A surface built mostly of β-strands poses a problem of chemical matching. At this site on the DUF1934 domain-containing protein from Lactobacillus, aromatic and aliphatic side chains lie among polar and charged ones, so a binder must cover the greasy groups without stranding the others. The binder here was a nanobody, and residues are numbered sequentially along each chain, not by an antibody convention. All structures and outcomes were computed rather than measured, and real binding may differ.

Target sequence: MTKVKIDFTSRITQGKENETFTKKCQGELIESGETTRVSYLEDGKVPVKILIRENNVIIRRGRDQNNYSQLHFIVGERKDCRYVAQGYQMDLQSTTEFIKFFSKNNNSRELQIEYNLYSGLYLIGNYTVTLIFT

Starting nanobody: QVQLVESGGGLVQAGGSLRLSCAASGSLRFAIMAGWYRQAPGKQRELVAAIPADGKTNYADSVKGRFTLSRDNAKNTVYLQMNSLKPEDTAVYYCNVIGMPEYWGQGTQVTVSS

Structure prediction before any mutation:
Amino acid sequence: MTKVKIDFTSRITQGKENETFTKKCQGELIESGETTRVSYLEDGKVPVKILIRENNVIIRRGRDQNNYSQLHFIVGERKDCRYVAQGYQMDLQSTTEFIKFFSKNNNSRELQIEYNLYSGLYLIGNYTVTLIFT
Amino acid sequence: QVQLVESGGGLVQAGGSLRLSCAASGSLRFAIMAGWYRQAPGKQRELVAAIPADGKTNYADSVKGRFTLSRDNAKNTVYLQMNSLKPEDTAVYYCNVIGMPEYWGQGTQVTVSS
């Protein structure tokens, strides 16, 4: 178990519209075999757990069965994703362009994911996500 | 970052109507869901109405047929039309947008007198 600083950046685009979101958090990183697990509290409140494997990432955010999200990313596959708000389930789908997870420096790791998120045929946006673990 | 500002609350007699507005500083077309929650004194916050990205609106049973949620993406605004108001609808109403980050407004008070 390694305590890490987490620099989260996400950029969402659709056509000419874009938004960028950044967060800085502290959390834990655990490596076991081919799996890396990350856990932290977003804004000190919301548990986030990330499971990182080669070309396969799962991000779960939320405290309980009635309020959470689970995003699943597999390069080249359309994957089911889920948001549950006050018990109401919204079924979404991801299409993932790439996942990169690598060491930048001695004690620095970086996760990059590019994906599209859909609600049925409706494109919510293209996402580029970077997490830097220091 | 996106900010949400609620307006349109106030005092109204039972049977009356109010229209709540929630203006977003960013684009709502990226929202996975936009909606309204409410919290009455001593109660838990509860969902009132939600509109997912694909537009199929969901309502709490207690407000079905009386409240209408709509979204104007050109104005980055979510509206809650509240008709046939009852004293039980008295609460602070909060706008909520779910996207990559979750955003909440500061709340607007609705008071329905008997």

## Variant 1: Ile32Tyr

In the nanobody's CDR1, Ile32 rested against target Tyr83, Leu92 and Leu117. The binder bearing Ile32Tyr was predicted to engage the target less tightly than the starting design. Tyrosine reached target Met90 and Ile124 but lost Tyr83, suggesting that this hydrophobic patch suited a compact branched chain better than a large ring.

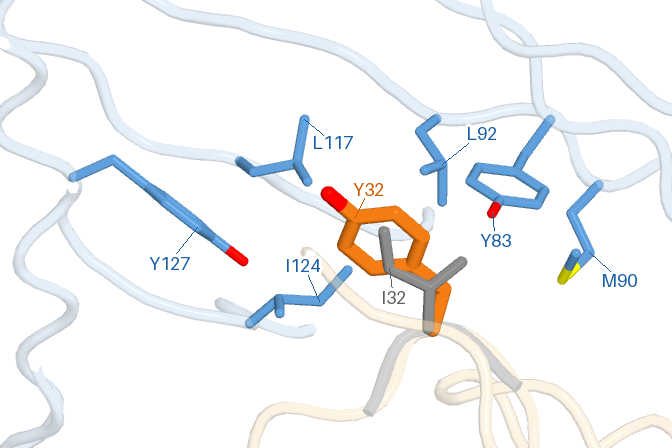
Ile32Tyr near target Tyr83, Met90, Leu92 and Leu117, with the old side chain gray, the new one orange and target residues blue. The close-ups each come from a single predicted structure, whose polar contacts are dashed; the description keeps to bonds found in a majority of the models.

## Variant 2: Arg29Ile, Phe30Trp, Ala53Gly

In CDR1, Arg29 hydrogen-bonded to target Gln14 and touched Glu17, while Phe30 lay across target residues 12–14 and 17–19. Ala53 in CDR2 met target Tyr122 and Ile124. Compared with the starting design, the variant's predicted binding was far worse. No reliable binding pose emerged, so the damage could not be traced to any one substitution.

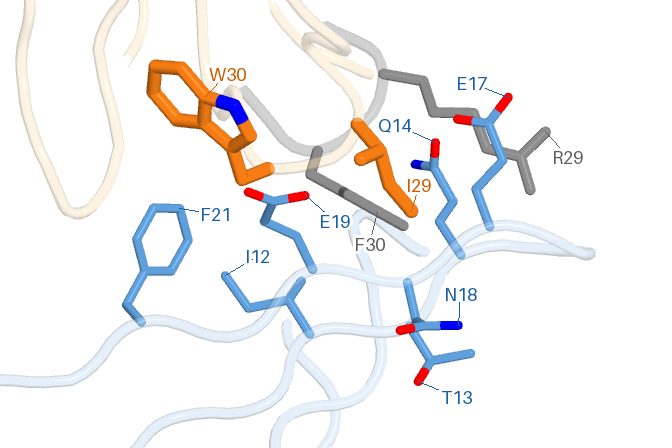
Phe30Trp and Arg29Ile near target Ile12, Gln14 and Glu17.

## Variant 3: Arg29Tyr, Phe30Tyr, Ile32Val

These substitutions replaced CDR1 residues facing target Gln14, Ile12 and Leu117, respectively. Grafting them onto the starting design loosened its predicted grip. Tyr29 made a backbone hydrogen bond with target Gln14, Tyr30 touched only Ile12 and Phe21, and Val32 exchanged Leu117 for Met90. Losing the positive charge near target Glu17, or shortening residue 32, may have contributed.

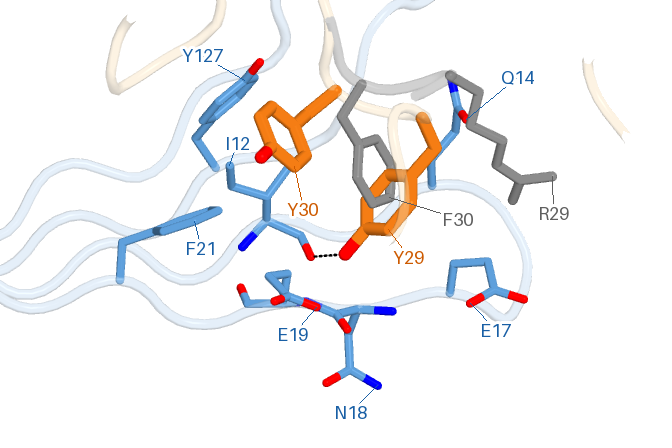
Phe30Tyr and Arg29Tyr near target Ile12, Gln14, Glu17 and Phe21.

## Variant 4: Phe30Ile, Pro52Val, Gly99Pro

Besides Phe30, this variant replaced CDR2's Pro52, which leaned on target Tyr88, and CDR3's Gly99, which grazed target Tyr83. It was predicted to bind about as tightly as the starting design. Ile30 kept target Ile12 and Glu19, Val52 moved to Met90, and Ile30 and Pro99 both reached Phe21. Binder Ile32 lost target Leu92, so gains and losses may have cancelled.

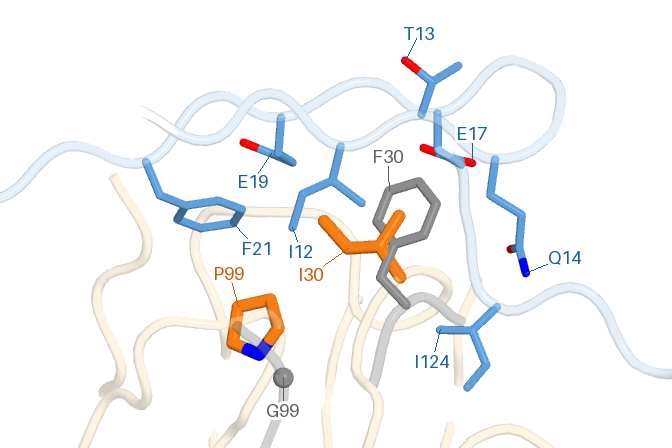
Phe30Ile and Gly99Pro near target Ile12, Glu19 and Phe21.

## Variant 5: Ser27Thr, Arg29Gln, Phe30Thr

CDR1's Ser27 only brushed target Glu17 and Glu19, beside the contacts of Arg29 and Phe30. Modelled binding was judged equivalent to that of the starting design. Thr27 and Gln29 made backbone hydrogen bonds, the former with target Glu19 and the latter with Gln14 and Tyr122, while Thr30 retained only Ile12. The phenyl ring's broad coverage appeared replaceable.

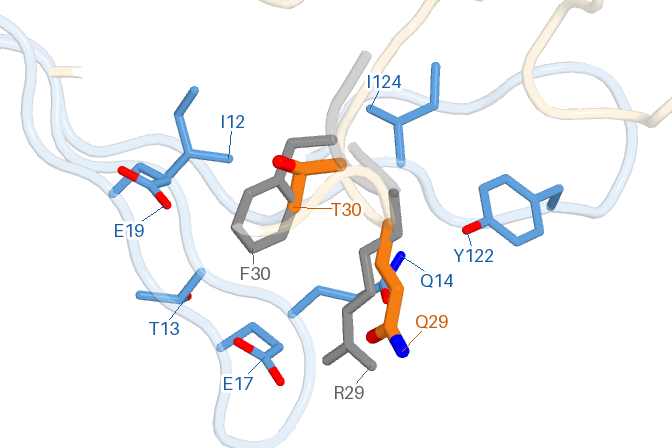
Phe30Thr and Arg29Gln near target Ile12, Gln14 and Tyr122.

## Variant 6: Asp54Glu

Asp54 in CDR2 made only glancing contact with target Ser119. Lengthening it left the predicted grip essentially unchanged. Glutamate skimmed target residues 119–122 without settling on a partner, which probably explained why the extra reach brought nothing.

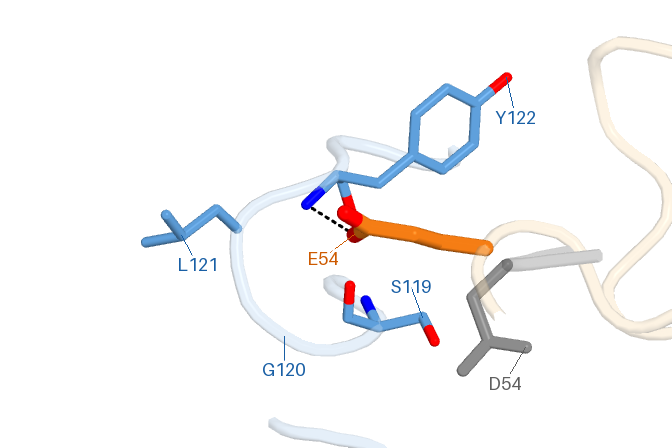
Asp54Glu near target Ser119 and Tyr122.

## Variant 7: Ile98Thr

CDR3's Ile98 lay against target Tyr83 and Ala85. The binder bearing Ile98Thr was expected to hold about as tightly as the starting design. Threonine kept Tyr83 but lost Ala85, perhaps offset by a new backbone hydrogen bond between binder Gly99 and target Tyr83.

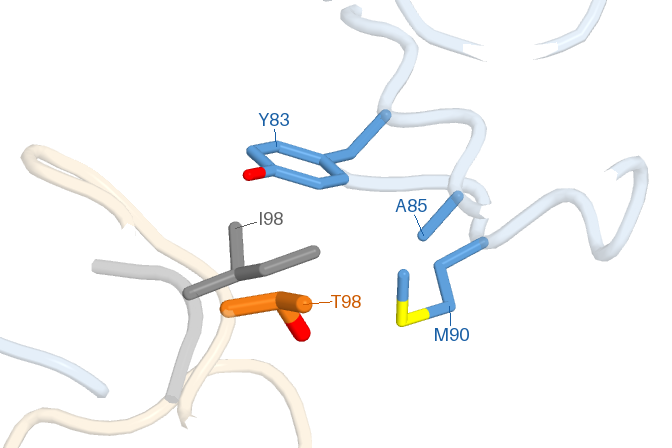
Ile98Thr near target Tyr83, Ala85 and Met90.

## Variant 8: Phe30His, Met100Ile, Tyr103Pro

Phe30 was changed along with two lightly engaged CDR3 residues: Met100, near target Arg61 and Tyr115, and Tyr103, near target Phe21. Predicted binding was far worse than the starting design's. The complex could not be modelled with confidence, leaving no contacts to explain the result, although proline might have distorted CDR3.

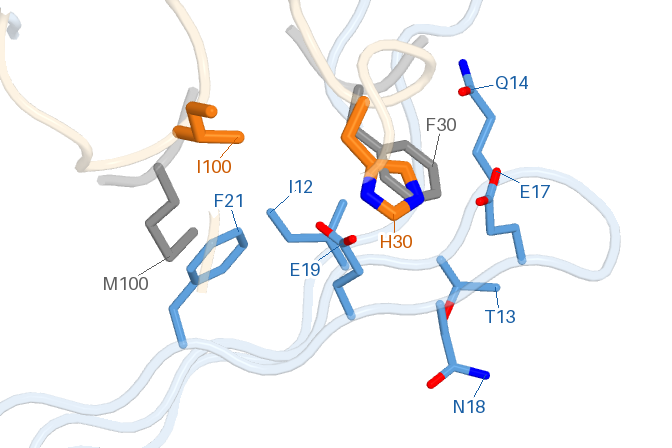
Phe30His and Met100Ile near target Ile12, Glu19 and Phe21.

## Variant 9: Gly26Lys, Arg29Phe, Ile32Pro

In CDR1, Gly26 grazed target Glu19, Arg29 bonded to Gln14, and Ile32 occupied the patch around Leu92. Grafting in the three substitutions weakened the predicted grip. Lys26 formed a salt bridge with target Glu19, but Phe29 lost the hydrogen bond and Pro32 lost Leu117. The new ion pair apparently did not cover the losses.

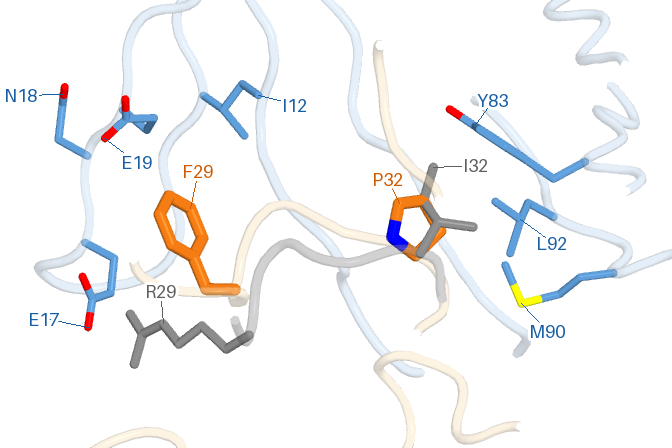
Arg29Phe and Ile32Pro near target Ile12, Glu17, Tyr83 and Leu92.

## Variant 10: Asn58Met

Asn58 in CDR2 rested on target Tyr88. The binder bearing Asn58Met was predicted to engage as tightly as the starting design, which remained the best design so far. Methionine touched the same ring, so extra hydrophobicity seemed to offer little here.

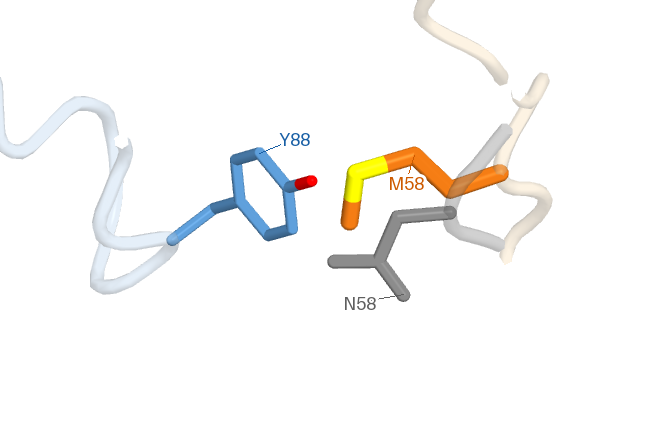
Asn58Met beside target Tyr88.

## Variant 11: Pro52Leu, Asp54Glu, Met100His

Pro52 contacted target Tyr88, whereas Asp54 and Met100 had little hold on the target. This variant's predicted binding was far better, and it became the best design so far.

Leu52 met target Met90, and Glu54 now hydrogen-bonded to Ser119 and lay against Tyr122. His100 hydrogen-bonded to target Ser10 and nestled among Ile12, Phe21 and Tyr127, a mixed environment suited to a ring that is both flat and polar. Binder Tyr37, Arg45 and Ile98 also gained contacts. Since Asp54Glu alone had been neutral, the gain probably required one or both of the other substitutions.

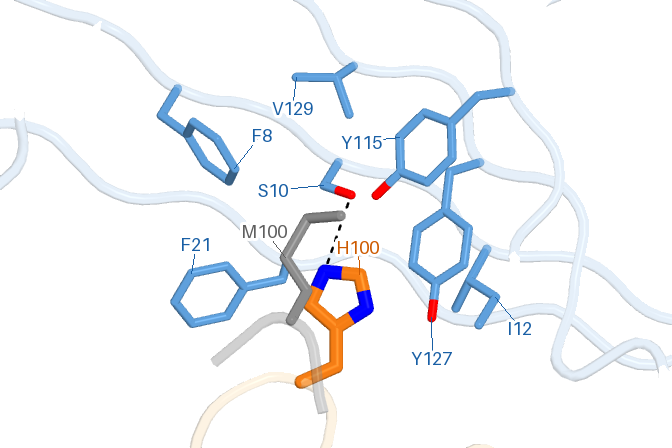
Met100His among target Ser10, Ile12, Phe21 and Tyr127.

## Variant 12: Thr57Ile, Ile98Thr, Pro101Ala

CDR2's Thr57 had no persistent partner, while in CDR3 Ile98 touched target Tyr83 and Met90, and Pro101 touched Phe21. Grafting these substitutions onto variant 11 improved its predicted grip, and all were carried forward. Ile57 remained unengaged, Thr98 kept both partners, and Ala101 merely brushed target Glu42. Binder His100 even lost target Ser10 and Tyr127, so the contacts did not explain the improvement.

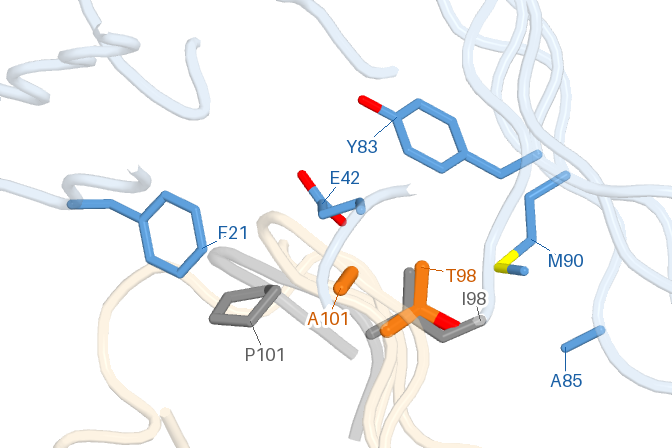
Ile98Thr and Pro101Ala near target Phe21, Glu42, Tyr83 and Met90.

## Variant 13: Ser27Tyr, Phe30Ile, Ala53Val

Ser27 skimmed target Glu19, Phe30 covered Ile12 and its polar neighbours, and Ala53 sat against Tyr122 and Ile124. The binder bearing all three substitutions was predicted to engage far less tightly than variant 12. Tyr27 gained nothing, Ile30 touched target Ile12 and Gln14, and Val53 kept alanine's partners. Binder Arg45, Ala50 and Thr98 lost contacts, suggesting that the nanobody had shifted.

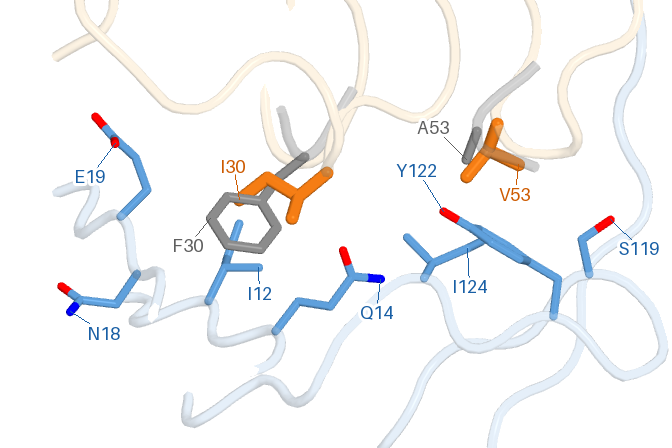
Phe30Ile and Ala53Val near target Ile12, Gln14, Tyr122 and Ile124.

## Variant 14: Ala53Val, Glu54Asp, Asn58Gly

In CDR2, Ala53 touched target Tyr122 and Ile124, while Glu54 and Asn58 hydrogen-bonded to Ser119 and Tyr88, respectively. Modelled binding was judged far worse than that of variant 12. Both hydrogen bonds vanished with the shorter residues, as did one from framework Tyr37 to the backbone of target Ala85. Val53 again found no new partner and may have crowded the old ones.

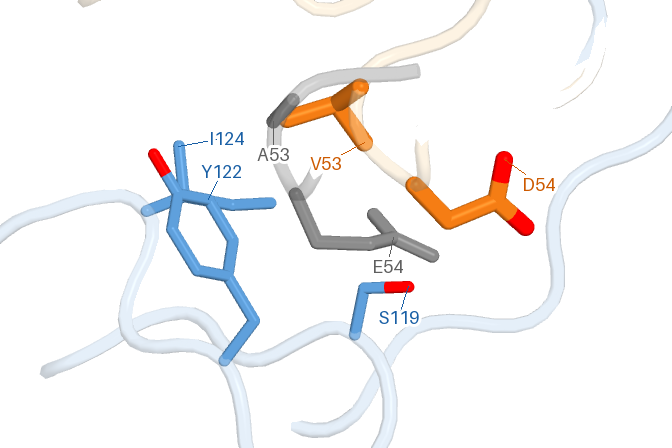
Ala53Val and Glu54Asp near target Ser119, Tyr122 and Ile124.

## Variant 15: Ala53Ile

Here only Ala53, with its methyl group against target Tyr122 and Ile124, was replaced. The substitution greatly loosened the predicted grip of variant 12. Isoleucine touched the same pair, but binder Met33 lost target Met90, Tyr37 lost its hydrogen bond, and Arg45 lost Gln86. The same losses had accompanied valine in variant 14, suggesting that branched bulk here levered the nanobody out of position.

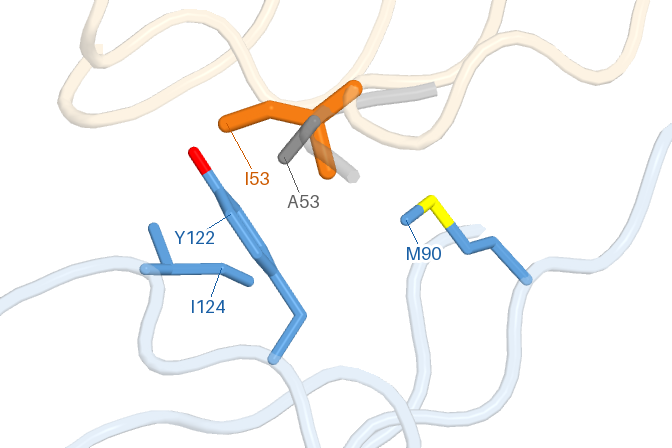
Ala53Ile near target Met90, Tyr122 and Ile124.

## Variant 16: Glu54Ile

Glu54 hydrogen-bonded to target Ser119 and lay along Tyr122. The binder bearing Glu54Ile was expected to engage less tightly than variant 12. Isoleucine preserved the ring contact but could not hydrogen-bond, and binder Ala50 lost target Tyr88. In this design, the position seemed to need a polar tip as well as reach.

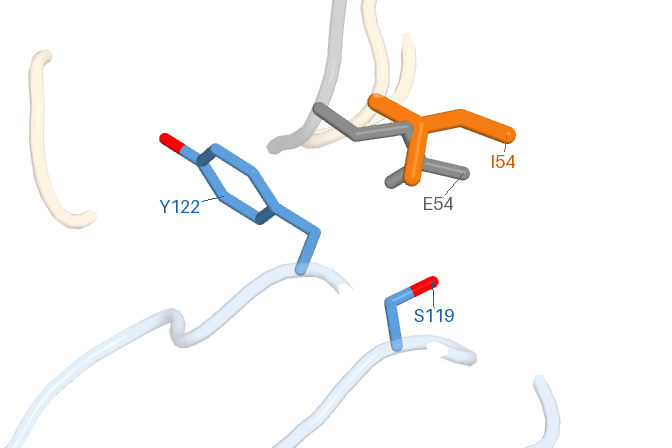
Glu54Ile near target Ser119 and Tyr122.

## Variant 17: Ala50Met, Asn96Ser, Tyr103Lys

CDR2's Ala50 rested on target Tyr88, while CDR3's Asn96 and Tyr103 grazed target Ala85 and Phe21, respectively. Predicted binding was worse than that of variant 12. Met50 largely lost Tyr88, Ser96 had no lasting partner, and Lys103 came close to target Lys23. Repulsion between the lysines was one plausible cause.

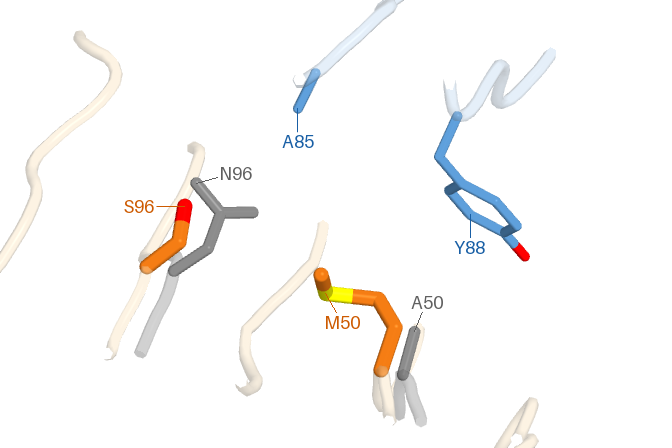
Ala50Met and Asn96Ser near target Ala85 and Tyr88.

## Variant 18: Phe30Ile

Phe30 spread over target Ile12, Thr13 and residues 17–19. Grafting Phe30Ile alone onto variant 12 improved its predicted grip, and the substitution was kept. Isoleucine touched only target Ile12 and Asn18, but binder Ser27 gained a hydrogen bond to Glu17, and His100 recovered its bond to Ser10. The smaller side chain may have let both loops settle. This benefit had not shown in variants 4 and 13, where other substitutions accompanied it.

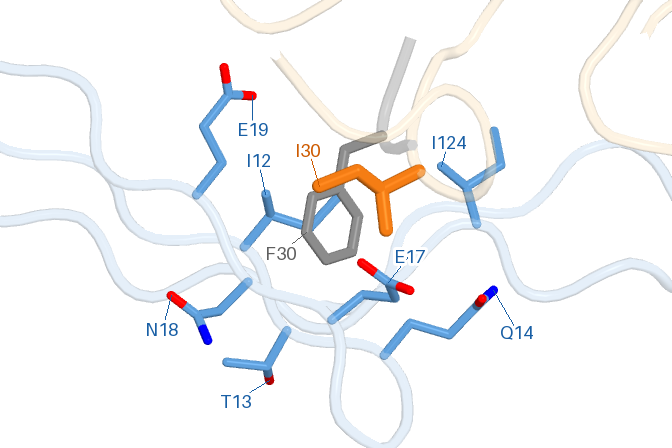
Phe30Ile near target Ile12, Glu17 and Asn18.

## What the target asked of a binder

Variant 18 was the best design overall, with a confidently modelled interface and far better predicted binding than the start. It carried Phe30Ile, Pro52Leu, Asp54Glu, Thr57Ile, Ile98Thr, Met100His and Pro101Ala.

Final nanobody: QVQLVESGGGLVQAGGSLRLSCAASGSLRIAIMAGWYRQAPGKQRELVAAILAEGKINYADSVKGRFTLSRDNAKNTVYLQMNSLKPEDTAVYYCNVTGHAEYWGQGTQVTVSS

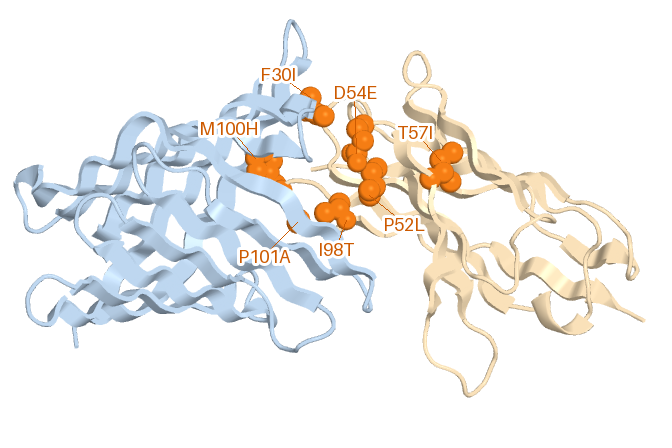
The final complex, with the target pale blue, the binder pale orange and side chains that differ from the start shown as orange spheres.

The predictions favored moderately sized hydrophobic side chains on the target's nonpolar patches: binder Ile30 on target Ile12, Ile32 on Tyr83, Leu92 and Leu117, and Met33 and Leu52 on Tyr88 and Met90. Binder position 53, against target Tyr122 and Ile124, did best as alanine.

Polar groups completed the modelled interface. Binder His100 paired with target Ser10 amid aromatic rings, Glu54 with Ser119, Asn58 with Tyr88, Tyr37 with the Ala85 backbone, and Ser27 and Arg29 with Glu17. Several of these were never tested singly, and His100 and Leu52 arrived together.

The predictions argued most clearly against branched bulk at binder position 53, and also against tyrosine at 32 and a nonpolar replacement for Glu54. More tentatively, they discouraged a positive charge near target Lys23. Throughout, touching more target residues seemed to matter less than fitting without displacing the rest of the interface.